Recognition of a BrnT family toxin by a nanobody

The target is a BrnT family toxin from Treponema, possibly a single domain of it. Its site spans helices, strands and loops, with aromatic and aliphatic side chains lying among charged ones.

Target sequence: MGKTVIHGNFEWDSDKAETNKKKHGIAFEEILPMFYSPLFWEQLDTAHSTAEETRYWGIARINGFVVVVCNYMEKKRIRIISARISTKEEERRYEEWCKQFYR

Starting nanobody: QVQLQESGGGLVQAGDSLRLSCAASGRDLSNSGMGWFRQAPGKEREFVAASRIFNYYADSVKGRFTISRNNAKNTVYLQMNSLKPEDTAVYYCVATVPPEGATSITDMPDVYWGQGTQVTVSS

A model of the two together, with the target as the first chain:
Amino acid sequence: MGKTVIHGNFEWDSDKAETNKKKHGIAFEEILPMFYSPLFWEQLDTAHSTAEETRYWGIARINGFVVVVCNYMEKKRIRIISARISTKEEERRYEEWCKQFYR
Amino acid sequence: QVQLQESGGGLVQAGDSLRLSCAASGRDLSNSGMGWFRQAPGKEREFVAASRIFNYYADSVKGRFTISRNNAKNTVYLQMNSLKPEDTAVYYCVATVPPEGATSITDMPDVYWGQGTQVTVSS
Repeated sequence: MGKTVIHGNFEWDSDKAETNKKKHGIAFEEILPMFYSPLFWEQLDTAHSTAEETRYWGIARINGFVVVVCNYMEKKRIRIISARISTKEEERRYEEWCKQFYR
Repeated sequence: QVQLQESGGGLVQAGDSLRLSCAASGRDLSNSGMGWFRQAPGKEREFVAASRIFNYYADSVKGRFTISRNNAKNTVYLQMNSLKPEDTAVYYCVATVPPEGATSITDMPDVYWGQGTQVTVSS
């Protein structure tokens, strides 16, 4: 377990960020704007939530990709656990859902 | 089933303020994303503001509009200050409501729209 990195409204474990970059090609610093997208949305992650830690999957398009992020609220900051490129099915469902807003 | 009803629109002069309200019924929306879109005649519908994890605003309204919520009344508000003729549009309330039993990021929320309320800003 590395050190907690603080970045504005966000935080993460430094070792986790490095592992995520190697595994998924995503730097946590680069995807933070997705949380401010008008079409960002989150789903409660019931499988990985505990009494102490309510986790969410978030999804949005950022930098030309649809990204899925796992996060939870740590006091007043969002703690990022992981981020990955969506599957093709996740992207298709997300993009179809987005069309409802601009019809 | 969710129904959204907007109110507070009207005719005002440039520089005036208006407060739009959107009352929700059918379900408690305390944990749902709520927001506002608008559509001017002959233009595409555009995003205005949303209240989710953060409050988010279109660049054209930042610093002038404020979104807020009263969860006890199941209502979202849009305080519109320093109104401009370019803000003239029908304003639509929108809610994004997670489906019951959703377990996957592909279980996208249902989207509900209000009927719209007209805001007209004269120069």

All structures and binding outcomes here come from computation, not measurement. Numbering is sequential along each chain and follows no antibody scheme. Swapped residues belong to the binder, and the partners they touch belong to the target. Each design is built on and compared with the reference, the best design so far.

The first design, p.Ile53Leu + p.Pro109Asn, alters two loops. In CDR2, Ile53 rests on Ile78; in CDR3, Pro109 lies against Trp41 and Trp97, its backbone hydrogen-bonded to the latter. Relative to the start, predicted binding deteriorates. Leu53 adds Glu42 and Met73, while Asn109 keeps the hydrogen bond but stops packing against Trp97, a loss that may outweigh the gains.

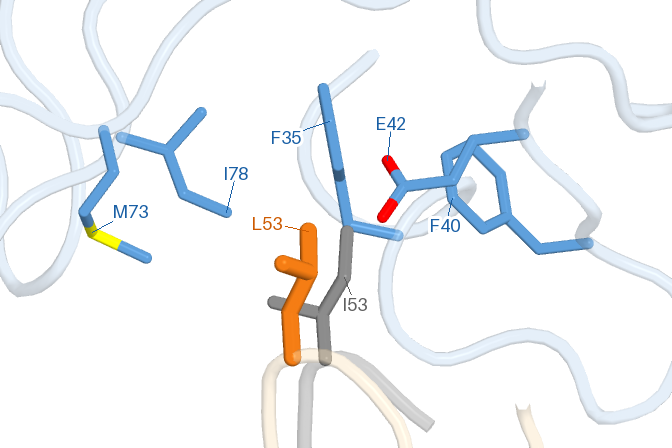
The p.Ile53Leu swap, old side chain gray and new orange, with target Glu42, Met73 and Ile78 in blue. These views use one predicted model apiece and draw its polar contacts as dashes; the text follows the consensus of the predictions, so the two can differ.

In p.Tyr56Val, a CDR2 ring touching Tyr36 becomes a small branched group. The complex is predicted to form more readily, and this design becomes the reference. Val56 still meets Tyr36, and binder Phe54 gains Phe35, suggesting that a smaller neighbor lets it settle further in.

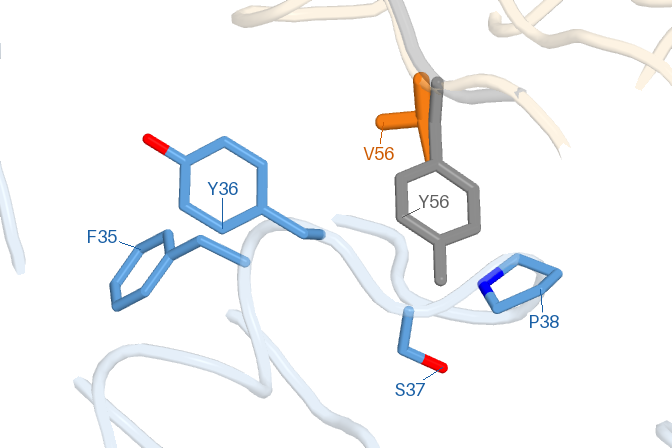
The p.Tyr56Val swap beside target Phe35, Tyr36 and Pro38.

Next comes p.Phe54Met + p.Met108Tyr. Phe54 sits among Asn9, Phe10, Phe35, Tyr36 and Ile78, and CDR3 Met108 among Trp41, Arg93, Tyr94 and Trp97. The pair appears to impair modelled binding severely. Met54 loses Asn9 and Phe35; Tyr108 keeps its partners and hydrogen-bonds to the Glu90 backbone. Either the missing ring at 54 or added bulk at 108 could be responsible.

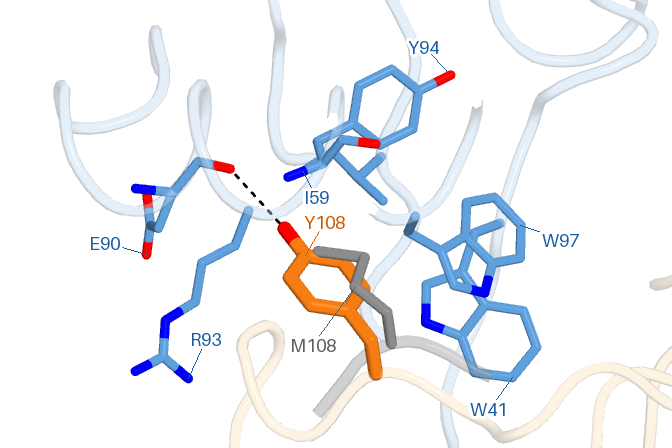
The p.Met108Tyr swap among target Trp41, Glu90, Arg93, Tyr94 and Trp97.

Within CDR3, p.Thr106Lys + p.Val111Ala replaces a threonine touching Glu90 and Arg93 and a valine touching Trp97, Gln100 and Phe101. Adding these swaps is expected to make binding much weaker. Lys106 holds Arg93 only through a backbone hydrogen bond, and Ala111 loses Trp97 while gaining a backbone bond to Gln100. Thinner packing along the helix probably contributes.

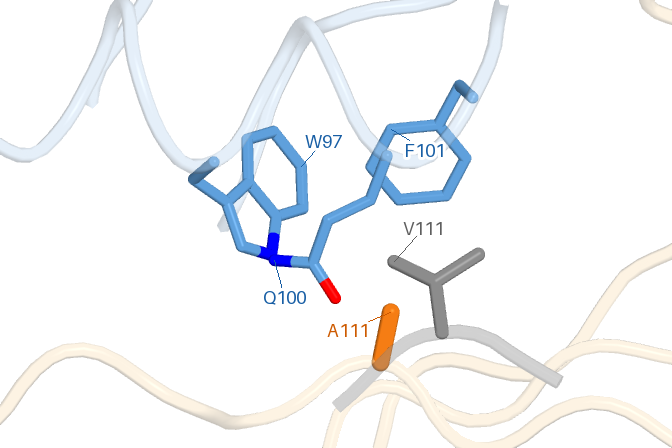
The p.Val111Ala swap with target Trp97, Gln100 and Phe101.

The design p.Thr103Arg + p.Pro109Ile changes a CDR3 threonine that grazes Gln43 and the proline on the tryptophans. Against the reference, computed binding declines. Binder Arg103 finds no lasting partner. Ile109 touches both tryptophans, but its backbone bond moves from Trp97 to Gln100. Binder Thr106, Met108 and Val111 each shed packing, suggesting a displaced loop.

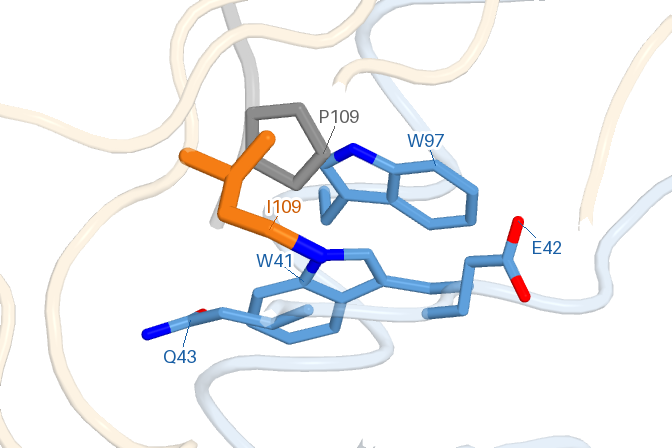
The p.Pro109Ile swap near target Trp41 and Trp97.

With p.Pro98Lys, a charge enters a CDR3 position that has no steady contact in the reference. The modelled complex forms about as readily, and the swap is not retained. Lys98 reaches Gln43, apparently to little net effect.

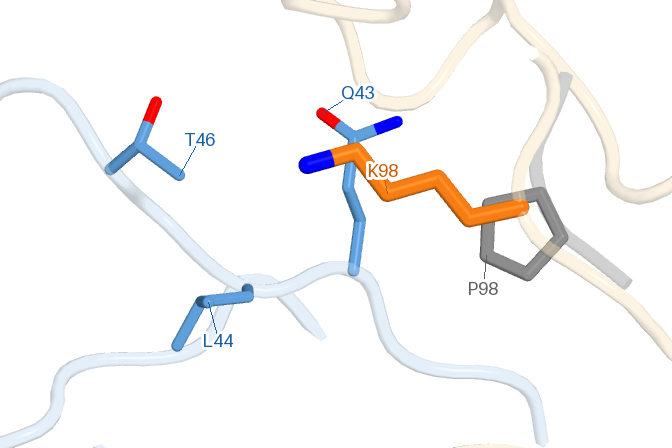
The p.Pro98Lys swap near target Gln43, Leu44 and Thr46.

The swap p.Met108Lys puts a charge where methionine meets Trp41, Arg93, Tyr94 and Trp97. It appears to impair predicted binding greatly. Lys108 forms a salt bridge with Glu96 but leaves Arg93 and Tyr94. The ion pair seemingly cannot repay the loss of nonpolar packing in this aromatic patch.

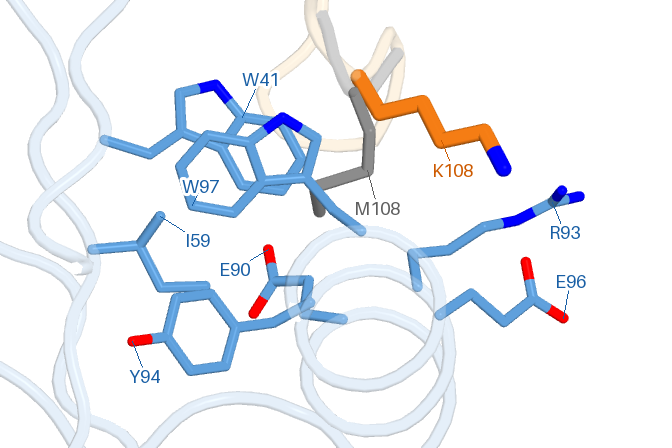
The p.Met108Lys swap with target Trp41, Tyr94, Glu96 and Trp97.

In p.Ile53Gln + p.Pro109Asp, polar groups replace the isoleucine on Glu42 and Ile78 and the proline on Trp41 and Trp97. Binding is expected to be weaker. Gln53 hydrogen-bonds to Glu42 and Asn71, and Asp109 to Trp41, but position 109 no longer packs against Trp97, and binder Ser104 loses its backbone bond to Gln43. The new bonds may not cover the cost of shedding water.

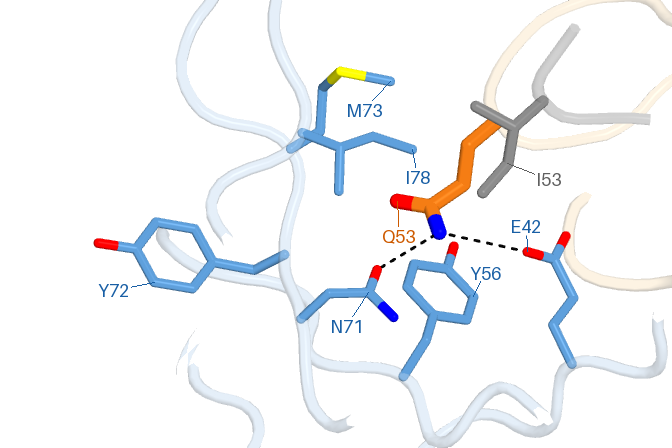
The p.Ile53Gln swap among target Glu42, Asn71, Met73 and Ile78.

The design p.Arg52Ser + p.Ile105Met changes a CDR2 arginine bonded to the backbones of Ser37, Pro38 and Phe40, and a CDR3 isoleucine touching Trp41, Trp57, Ile59 and Glu90. Predicted binding improves, and both swaps join p.Tyr56Val in the reference. Ser52 has no stable partner, whereas Met105 keeps the isoleucine's contacts and adds Gln43, Gly58 and Val68. Its flexible chain plausibly fits the strands better, although neither swap is tested alone.

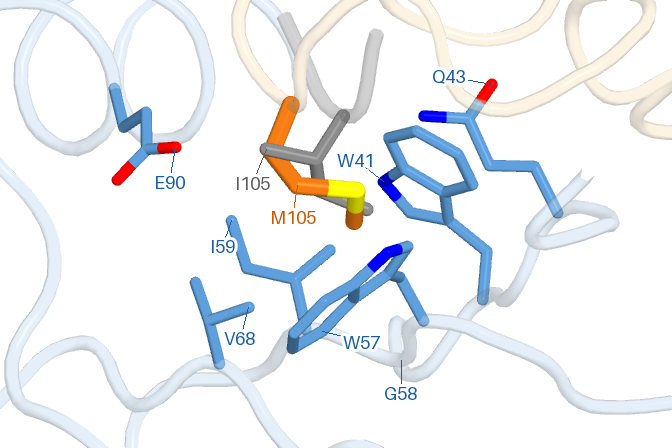
The p.Ile105Met swap among target Trp41, Gln43, Trp57, Ile59 and Val68.

The single swap p.Pro109Gly removes the ring lying against Trp41 and Trp97. The complex is predicted to form far less readily. Gly109 only brushes the tryptophans and loses the backbone bond, while binder Pro99 leaves Trp41 and Met105 leaves Gln43 and Gly58. Proline likely supplies both a packing surface and a restraint on loop shape.

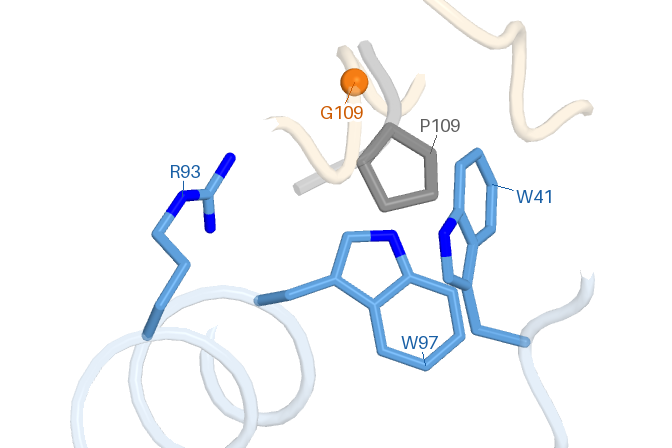
The p.Pro109Gly swap with target Trp41, Arg93 and Trp97.

In p.Thr96Tyr + p.Val111Thr, both original CDR3 residues touch Trp97 and Phe101, and the valine also meets Gln100. The pair appears to weaken computed binding sharply. Tyr96 reaches Trp41, which binder Pro99 and Met105 lose, and Thr111 trades packing against Trp97 for hydrogen bonds to it and Gln100. Crowding, added polarity or both may be at work.

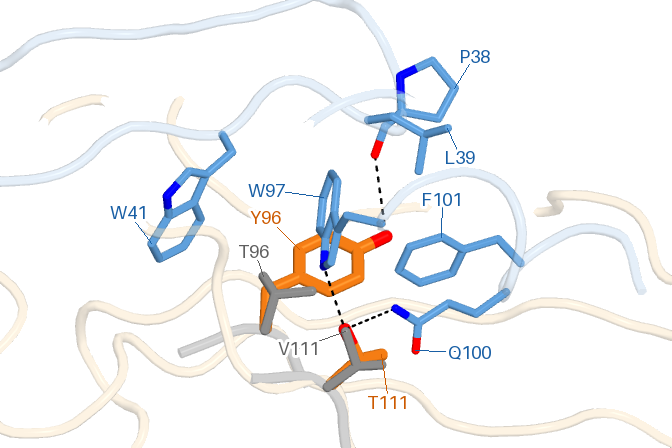
The p.Thr96Tyr + p.Val111Thr swaps with target Trp41, Trp97, Gln100 and Phe101.

With p.Phe54Leu + p.Pro109Leu, leucines replace the ring in the Phe10 and Tyr36 patch and the proline on the tryptophans. Together they are expected to make binding far weaker. Leu54 loses Asn9 and Phe10. Leu109 preserves the proline's contacts, yet binder Pro99 and Met105 lose packing, so both loops may fit less well.

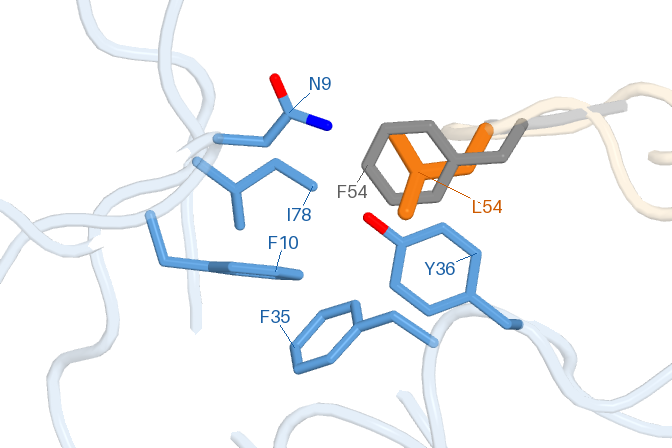
The p.Phe54Leu swap among target Asn9, Phe10, Phe35, Tyr36 and Ile78.

The design p.Thr106Ser + p.Pro109Gly trims the same proline and a threonine that now touches Glu89 and Glu90, its backbone bonded to Arg93. Relative to the reference, modelled binding deteriorates steeply. Ser106 merely rests on Arg93, and Gly109 scarcely meets the tryptophans. Because glycine alone causes a large predicted loss, the serine's share is unclear.

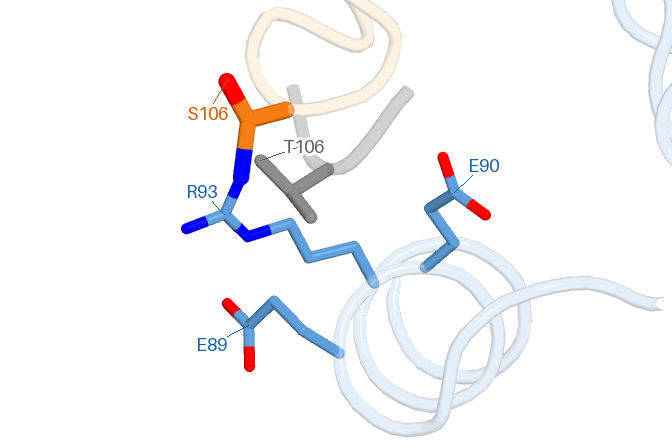
The p.Thr106Ser swap beside target Glu89, Glu90 and Arg93.

In CDR3, p.Gly101Ala + p.Asp107Val changes a glycine skimming Gln43, Leu44 and Thr46 and an aspartate skimming Trp41. The computed complex forms about as readily, and the reference stands. Ala101 settles against Thr46, while Val107 stays marginal. Both positions probably lie at the rim of the interface.

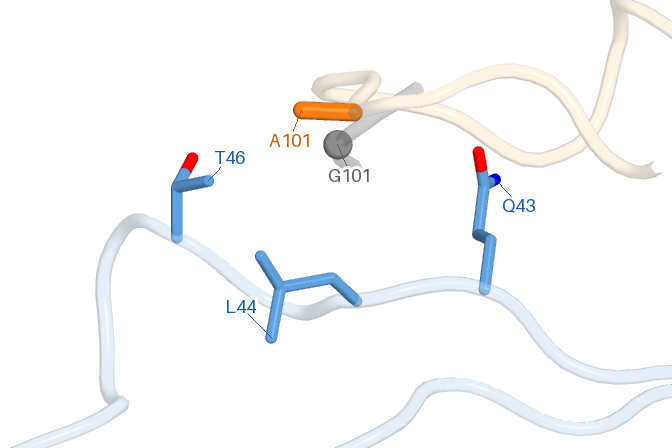
The p.Gly101Ala swap near target Gln43, Leu44 and Thr46.

The swap p.Met105Phe places a ring where methionine spans Glu90 and the strand surface around Trp57. It appears to impair predicted binding. Phe105 gains a backbone bond to Gln43 as binder Ser104 loses its own, and it gives up Trp41 and Gly58. A rigid ring may follow this surface less closely.

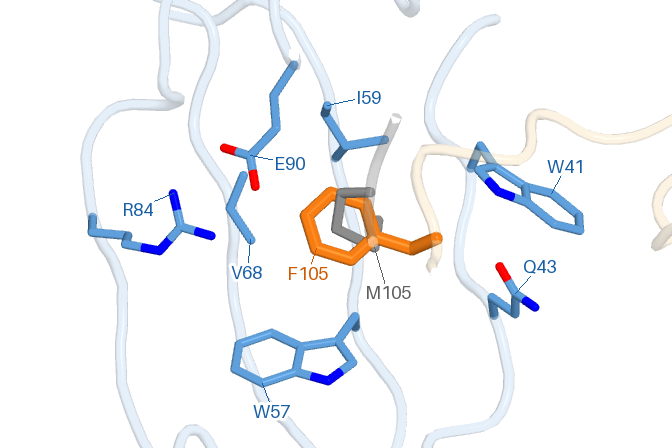
The p.Met105Phe swap among target Trp41, Gln43, Trp57, Ile59 and Val68.

In p.Thr106His, an imidazole replaces the small side chain against Glu89 and Glu90. The swap is expected to make binding much weaker. His106 touches Arg93 but loses both glutamates and the backbone bond, and binder Pro99 and Met105 leave Trp41. The larger group may shift this stretch of the loop.

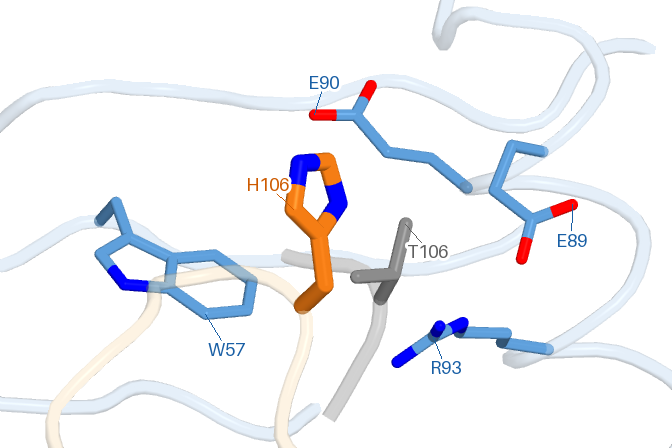
The p.Thr106His swap with target Trp57, Glu89, Glu90 and Arg93.

The best design overall is p.Arg52Ser + p.Tyr56Val + p.Ile105Met. It is predicted to bind far better than the start, with a confidently modelled interface.

Final nanobody: QVQLQESGGGLVQAGDSLRLSCAASGRDLSNSGMGWFRQAPGKEREFVAASSIFNVYADSVKGRFTISRNNAKNTVYLQMNSLKPEDTAVYYCVATVPPEGATSMTDMPDVYWGQGTQVTVSS

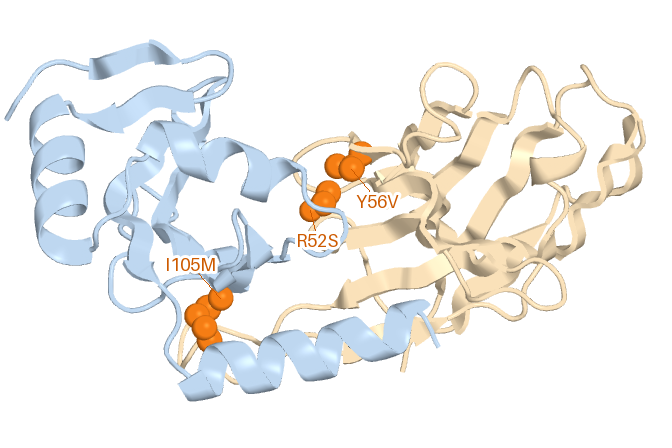
The whole final complex, target pale blue and binder pale orange, with side chains that differ from the start as orange spheres.

For this target, the predictions favor closely fitted nonpolar side chains, chiefly in CDR3: flexible methionine at 105 over the strands, compact threonine at 106 against the helix, methionine at 108 among the aromatics, and proline at 109 on Trp41 and Trp97. Binder Thr96 and Val111, with framework Phe37 and Trp113, cover target Phe101. In CDR2 they favor small valine at 56 and, on the evidence of paired swaps only, isoleucine at 53 and phenylalanine at 54, while the arginine at 52 seems dispensable.

They disfavor lysine at 108, glycine at 109, and the rings tried at 105 and 106; every design that replaces Pro109 fares worse. Extra hydrogen bonds or a salt bridge do not improve predicted binding in designs that give up packing against the target's aromatic residues.